# Fitting a nanobody to a PRD domain, side chain by side chain

How do you cover a helical surface where greasy side chains sit among charged ones? Burying hydrocarbon usually pays, but burying a charge costs energy unless a partner makes up for the lost water. That is the problem this site on a PRD domain-containing protein from Fusobacterium poses for a nanobody (VHH).

Target sequence: MKELLKDVQTRLKMSDEEFDMYLPDAEHTTKILKEEKIEFLPDFKLVFYAHMISLAKRLKEDIALDCGDDCPEDEVEREAIEVSEKIIIPLAEKYKRDLNRMEIVLAAIQLQLAMEMQKEN

Starting nanobody: QVQLQESGGGLVQAGGSLRLSCAASGNLLGEVTSGWYRQAPGKEREFVASILFPGKTNYADSVKGRFTISRDNAKNTVYLQMNSLKPEDTAVYYCAVRQLTFDERKPLRRYWGQGTQVTVSS

The predicted pose of the binder on its target:
Amino acid sequence: MKELLKDVQTRLKMSDEEFDMYLPDAEHTTKILKEEKIEFLPDFKLVFYAHMISLAKRLKEDIALDCGDDCPEDEVEREAIEVSEKIIIPLAEKYKRDLNRMEIVLAAIQLQLAMEMQKEN
Amino acid sequence: QVQLQESGGGLVQAGGSLRLSCAASGNLLGEVTSGWYRQAPGKEREFVASILFPGKTNYADSVKGRFTISRDNAKNTVYLQMNSLKPEDTAVYYCAVRQLTFDERKPLRRYWGQGTQVTVSS
């Protein structure tokens, strides 16, 4: 985990000070993944944590993502949406932001990919 | 980044069959969805079929039962088997894939192929 988070920090080009502010959000994410028994393959894990730390930064900075006409809403199942909500709702509350549906969907599609990969094992 | 190469289009008689292929190359991190879209002259591009990794498929009503999407993960290639072709299936067929990225402003990107012409004669 520490080696993975160092790689995430490098890819996001964050200083130690900035990255340390989001470590609790990464720990929260890890807790929910463990409770839901979701495991990512290494390369997907790196992308997911980079996404979740970037999401925490967007919440802190009050920035909303907009998929435009290219939103993957129809590509996600309810089970993945529910796990995404378990992770993101507490983060939105922490940063005092309204829940953004697109953030839920964008994280959910990655969670769904991990859940489907586990079924094939 | 990601390059898509379609093949298998052409001219076929009504009732005939064609198999389209779409081979993906480049930085293939985490493909989520592969699919086929088509565009006839003067019409909007429309959804044909998709396959969500590892194998969940979806089809437009107009092709259901006639077209089959499949994927060879080892070859990073998605296929569209088109049977019982009709003149109204005449269109340029586009492959599309949705990939995970490290770009925080666009964590999921959709890439498009160049298109392959399918012409179904009466």
């Amino acid at each position: 985990m520490k080696e993975l988070l160092k790689d995430v920090q490098t890819r996001l080009k964050m200083s130690d000070e900035e990255f340390d502010m989001y470590l609790p959000d990464a720990e929260h994410t890890t807790k929910i993944l463990k409770e839901e028994k979701i495991e990512f393959l290494p390369d997907f894990k790196l992308v997911f944590y980079a996404h979740m730390i970037s999401l925490a930064k967007r919440l802190k900075e009050d920035i909303a993502l907009d998929c435009g006409d290219d939103c993957p809403e129809d590509e996600v199942e309810r089970e993945a949406i529910e796990v995404s909500e378990k992770i993101i709702i507490p983060l939105a509350e922490k940063y005092k932001r309204d829940l953004n549906r697109m953030e839920i969907v964008l994280a959910a599609i990655q969670l769904q990919l991990a859940m489907e990969m586990q079924k094939e094992n | 980044q990601v390059q898509l190469q379609e093949s298998g289009g052409g001219l076929v008689q009504a009732g005939g069959s064609l198999r389209l292929s779409c081979a993906a190359s480049g930085n293939l991190l985490g493909e989520v969805t592969s699919g086929w879209y088509r565009q006839a002259p003067g019409k909007e591009r429309e959804f044909v079929a998709s396959i969500l990794f590892p194998g969940k498929t979806n089809y437009a009503d107009s092709v259901k039962g006639r077209f089959t999407i499949s994927r060879d993960n080892a070859k990073n290639t998605v296929y569209l088997q088109m049977n019982s072709l009709k003149p109204e299936d005449t269109a340029v067929y586009y492959c599309a894939v949705r990939q995970l990225t490290f770009d925080e402003r666009k964590p999921l990107r959709r890439y498009w192929g160049q298109g392959t012409q399918v012409t179904v004669s009466s």

Every structure here is computed rather than measured, as is every gain, loss or tie. Numbering runs sequentially along each chain, without an antibody scheme. Each candidate is made from, and compared with, the working design, meaning the best so far. Replacements are always in the binder.

## Candidate 1: V32G

Set against the starting design, V32G is predicted to bind worse. This CDR1 valine rests on target I109, whereas glycine makes no lasting contact and the nanobody shifts. Lost nonpolar surface and a floppier loop could both contribute. Valine stays.

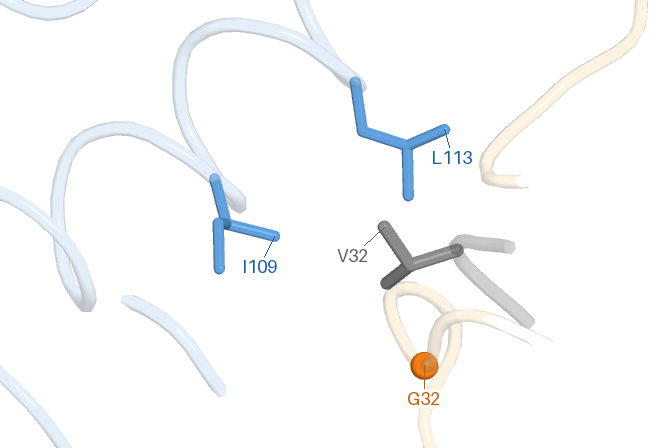
V32G beside target I109 and L113, with the old side chain gray, the new one orange and target residues blue. In every panel, a dashed line is a polar contact in that particular model; the description keeps to bonds found in a majority of the models.

## Candidate 2: G30A

With G30A, affinity is expected to stay about level. The CDR1 glycine only grazes target F44, while alanine reaches target V47. The pose also shifts, gaining some CDR3 contacts and losing others, which may cancel out. Alanine is not adopted.

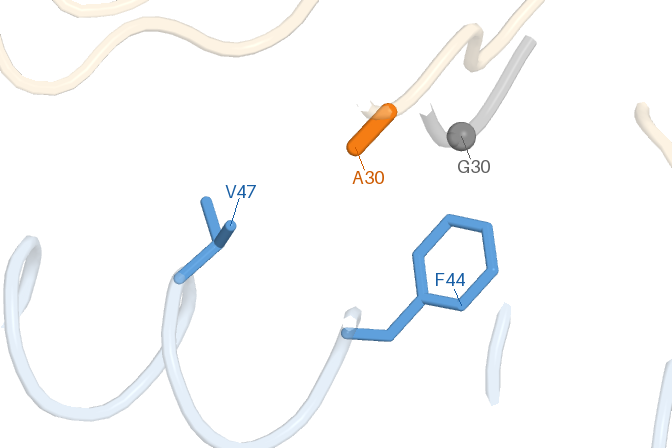
G30A with target F44 and V47.

## Candidate 3: G30L

The computed effect of G30L is favorable for binding. Leucine lies across target D43, F44 and V47, apparently covering a largely nonpolar patch that alanine is too short to span. Binder L29 gives up target V47, while binder Y37 and L52 gain contacts. G30L enters the working design.

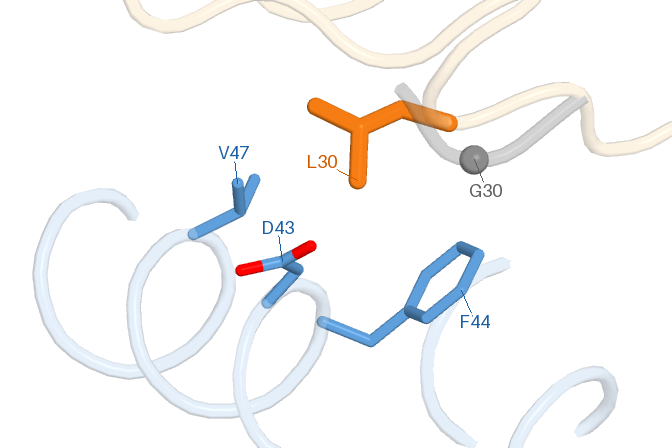
G30L with target D43, F44 and V47.

## Candidate 4: P54L

Under P54L, the modelled interaction is strongly disfavored. At this CDR2 position, both residues touch target E116, M117 and E120, so the local contacts don't explain it. Binder Y37 and L52 lose their new contacts, suggesting that proline's ring holds the loop in a useful shape. Proline stays.

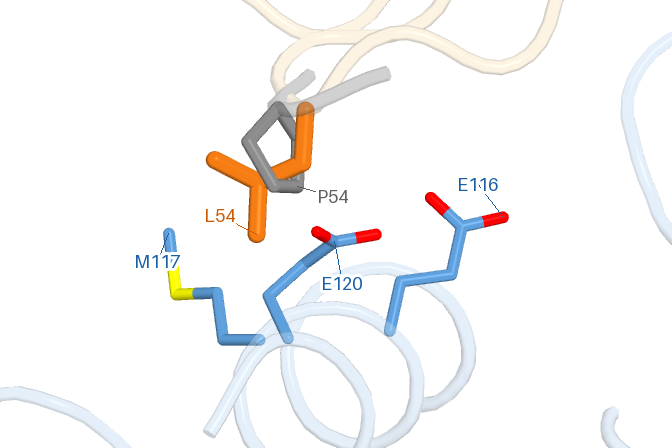
P54L with target E116, M117 and E120.

## Candidate 5: L100E

Compared with the working design, L100E is predicted to bind worse. The CDR3 leucine nestles against target F44, V47 and Q110. Glutamate loses F44 but hydrogen-bonds to target H51 and Q110, which probably cannot repay the cost of stripping water from a carboxylate. Leucine is kept.

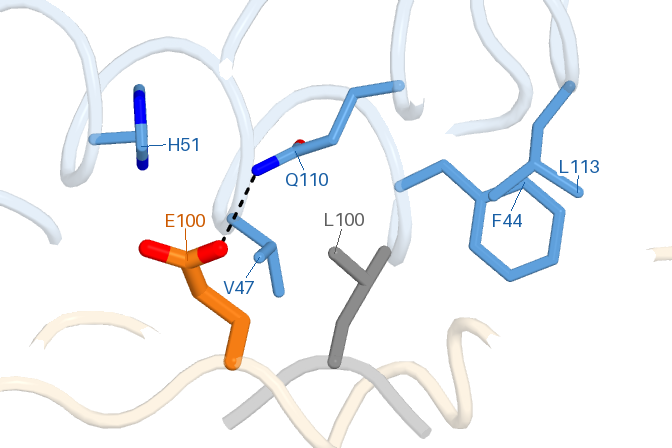
L100E with target F44, V47, H51, Q110 and L113.

## Candidate 6: F102K

With F102K, affinity is expected to fall. The CDR3 phenylalanine covers target R11, L46, V47 and A50, and lysine retains only R11. The likely trouble is abandoning nonpolar surface while bringing a positive charge near an arginine. Phenylalanine stays.

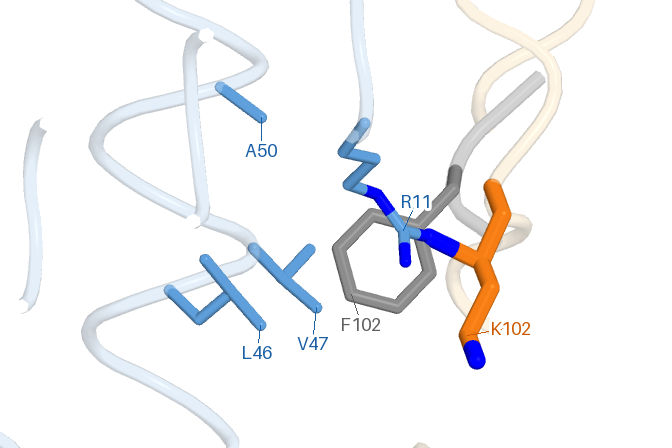
F102K with target R11, L46, V47 and A50.

## Candidate 7: P54T and R105Q

For P54T plus R105Q, the computed effect on binding is unfavorable. Threonine keeps target E116 and M117 but loses E120. In CDR3, the arginine only brushes target L65, and glutamine is similarly marginal beside target I63 and L65. Losing proline is a plausible cause, though the replacements aren't separated. Neither is kept.

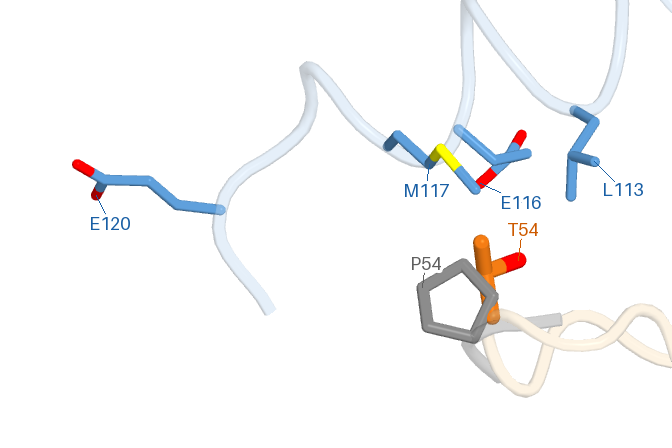
P54T with target L113, E116, M117 and E120.

## Candidate 8: F102Q and E104I

Under F102Q and E104I, both in CDR3, the modelled interaction is disfavored. Glutamine, like lysine earlier, holds only target R11. Isoleucine trades target S54 for K57 and R58, preserving the backbone hydrogen bond to R58. The uncovered nonpolar patch may be responsible, but isoleucine's share is unknown. Both are dropped.

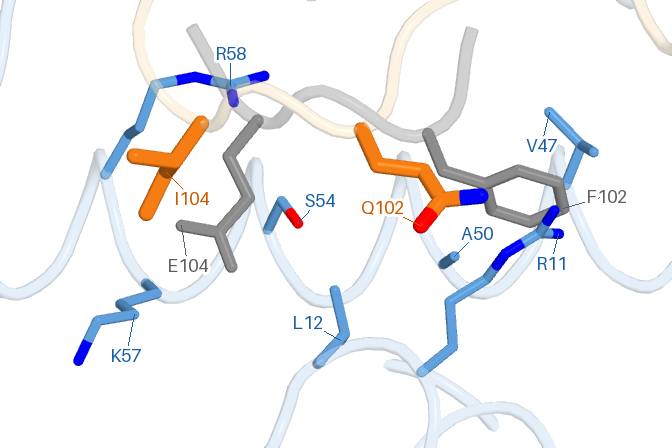
F102Q and E104I with target R11, L12, V47, A50, S54, K57 and R58.

## Candidate 9: P54I

Against the working design, P54I comes out worse in predicted binding. Isoleucine keeps target E116 and gains L113, but lets go of M117 and E120. Since polar and nonpolar substitutes have both fared poorly, proline's backbone constraint looks more important than its greasiness. It stays.

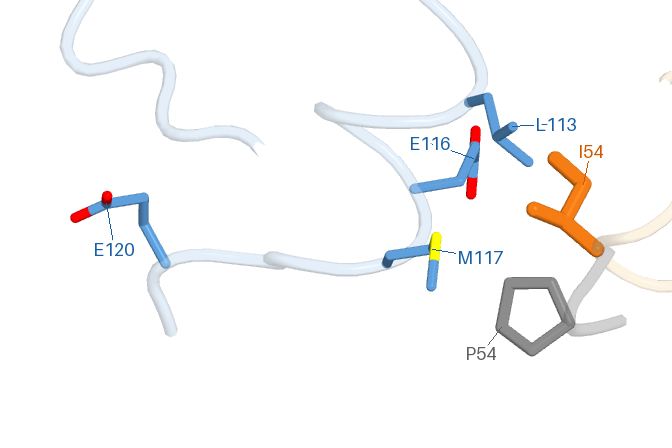
P54I with target L113, E116, M117 and E120.

## Candidate 10: N58L and F102L

With N58L and F102L, affinity is expected to hold roughly steady. In CDR2, binder position 58 swaps a hydrogen bond to the target D74 backbone for contact with target E75 and E77. Leucine at 102 retains target R11 and V47, perhaps enough of the patch, although the two replacements could be offsetting each other. Neither is adopted.

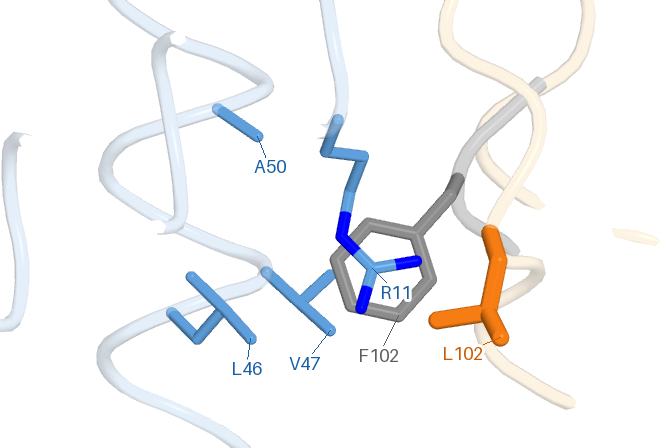
F102L with target R11, L46, V47 and A50.

## Candidate 11: R110E

The computed effect of R110E is very unfavorable for binding. This CDR3 arginine forms salt bridges with target D70 and E75, whereas glutamate puts a like charge beside D70. The nanobody shifts, and binder T33 and Y37 lose their hydrogen bonds to target E75. Repulsion is a likely cause, so this needn't mean arginine is essential. Glutamate is rejected.

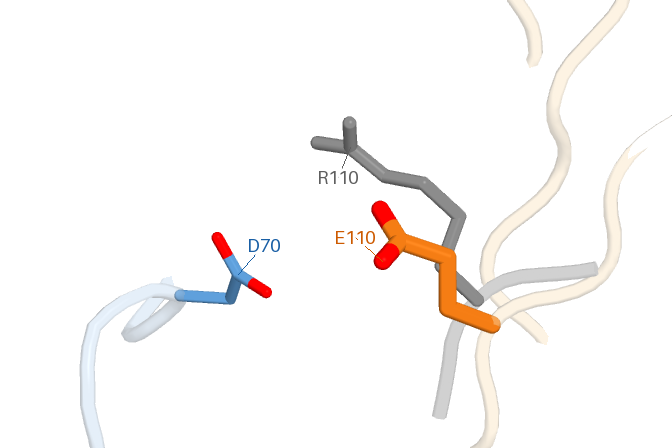
R110E near target D70, with the old binder laid onto the new pose.

## Candidate 12: T33S

Under T33S, the modelled interaction is favored. Serine preserves this CDR1 position's hydrogen bond to target E75 without threonine's additional packing. Dropping the methyl may ease the hydroxyl's fit, but the contacts don't explain the gain, as binder Y37 and N58 actually lose hydrogen bonds. T33S joins the working design.

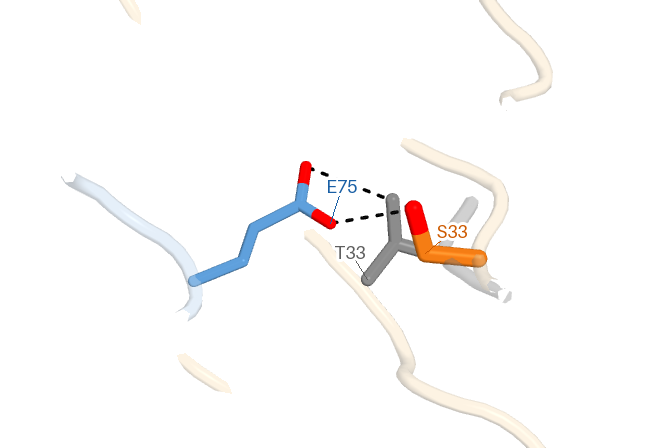
T33S with target E75.

## Candidate 13: K106R

Beside the updated working design, K106R is predicted to bind about equally well. The CDR3 lysine has a salt bridge to target D70, which arginine hardly touches. That bridge apparently adds little, as is common when water competes for the charges. Lysine stays.

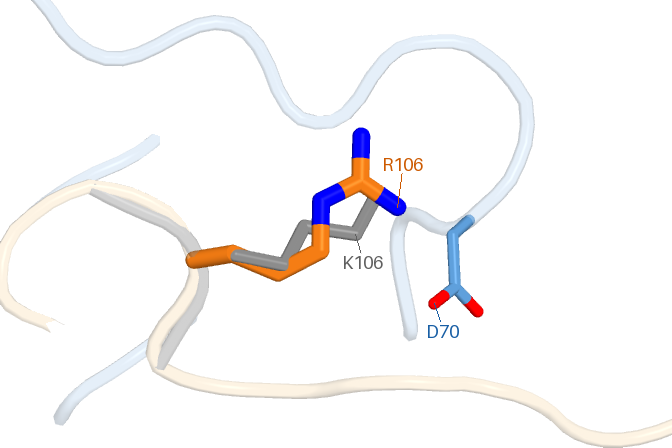
K106R with target D70.

## Candidate 14: E104P and R110I

With E104P and R110I, affinity is expected to rise. Proline gives up target S54 and a salt bridge to target K57, but keeps the backbone hydrogen bond to target R58. Isoleucine still leans on target D70, without arginine's salt bridge there or its hydrogen bond to the target D69 backbone.

Proline might stiffen CDR3, and isoleucine might be cheaper to bury than a charge, but this pair alone can't tell us. Both are carried forward.

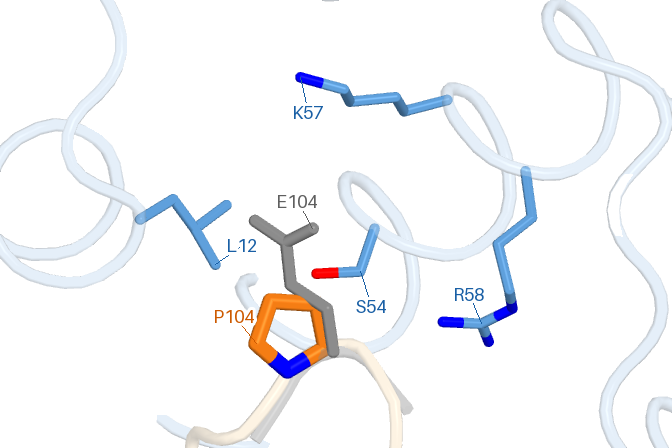
E104P with target L12, S54, K57 and R58.

## Candidate 15: L100Y

For L100Y, the computed effect on binding is strongly unfavorable. Tyrosine loses target F44, keeps V47 and Q110, and reaches H51 and L106, hydrogen-bonding to the latter's backbone. The pose shifts, and binder S33 loses its bond to target E75. The ring is probably too bulky for the space leucine fills. Leucine stays.

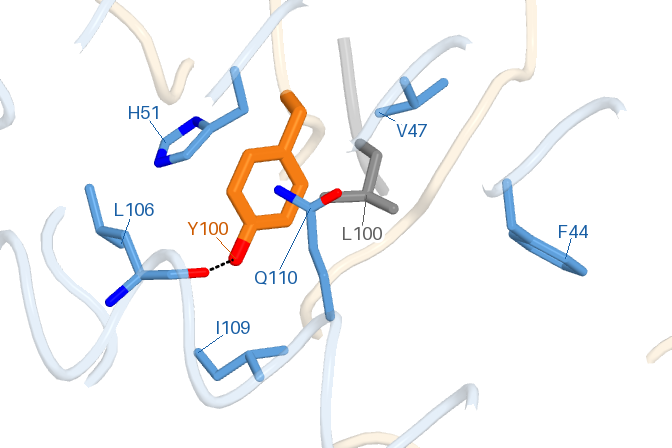
L100Y with target F44, V47, H51, L106, I109 and Q110.

## Candidate 16: P104E

Under the reversion P104E, the modelled interaction is essentially unaffected. Glutamate regains target S54 and the salt bridge to target K57, while the backbone bond to target R58 persists. The two residues seem interchangeable here, which points to R110I as the main source of candidate 14's gain. Proline is retained.

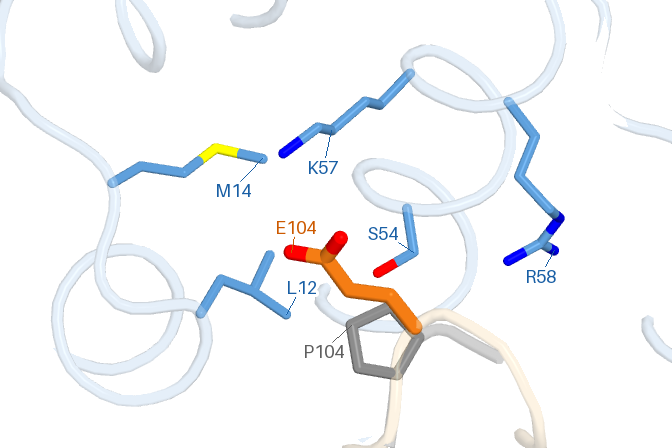
P104E with target L12, M14, S54, K57 and R58.

## The resulting design

Candidate 14 is the overall best, carrying G30L, T33S, E104P and R110I. It is predicted to bind far better than the starting nanobody, and its interface is modelled with confidence.

Final nanobody: QVQLQESGGGLVQAGGSLRLSCAASGNLLLEVSSGWYRQAPGKEREFVASILFPGKTNYADSVKGRFTISRDNAKNTVYLQMNSLKPEDTAVYYCAVRQLTFDPRKPLRIYWGQGTQVTVSS

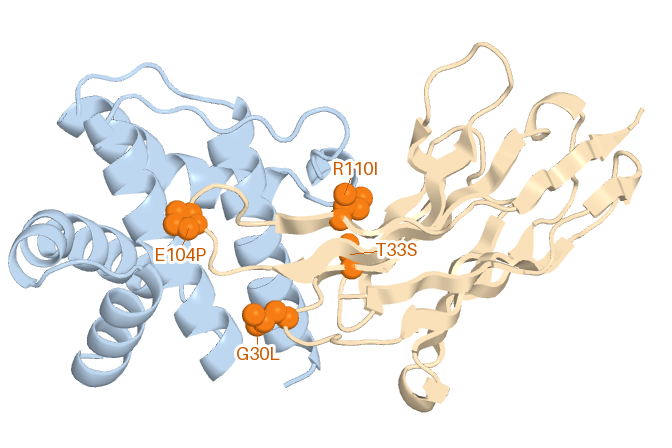
The final complex, with the target pale blue, the binder pale orange and side chains that differ from the start as orange spheres.

## What this target wants

The predictions favor well-fitted nonpolar side chains around target F44 and V47. On the binder, that means leucine at 30, leucine rather than a charge or a large ring at 100, and phenylalanine, or possibly leucine, at 102. They also favor keeping binder V32 against target I109, and proline at binder 54.

Around target E75, the preferred design offers a small hydroxyl at binder 33, alongside a salt bridge from binder R98, which was never varied. Next to target D70, isoleucine appears to suit binder 110, while a negative charge there is one to avoid.

Finally, don't chase polar contacts for their own sake. In these models, the salt bridges from binder 104 and 106 look dispensable, and new hydrogen bonds at binder 100 do not make up for losing leucine.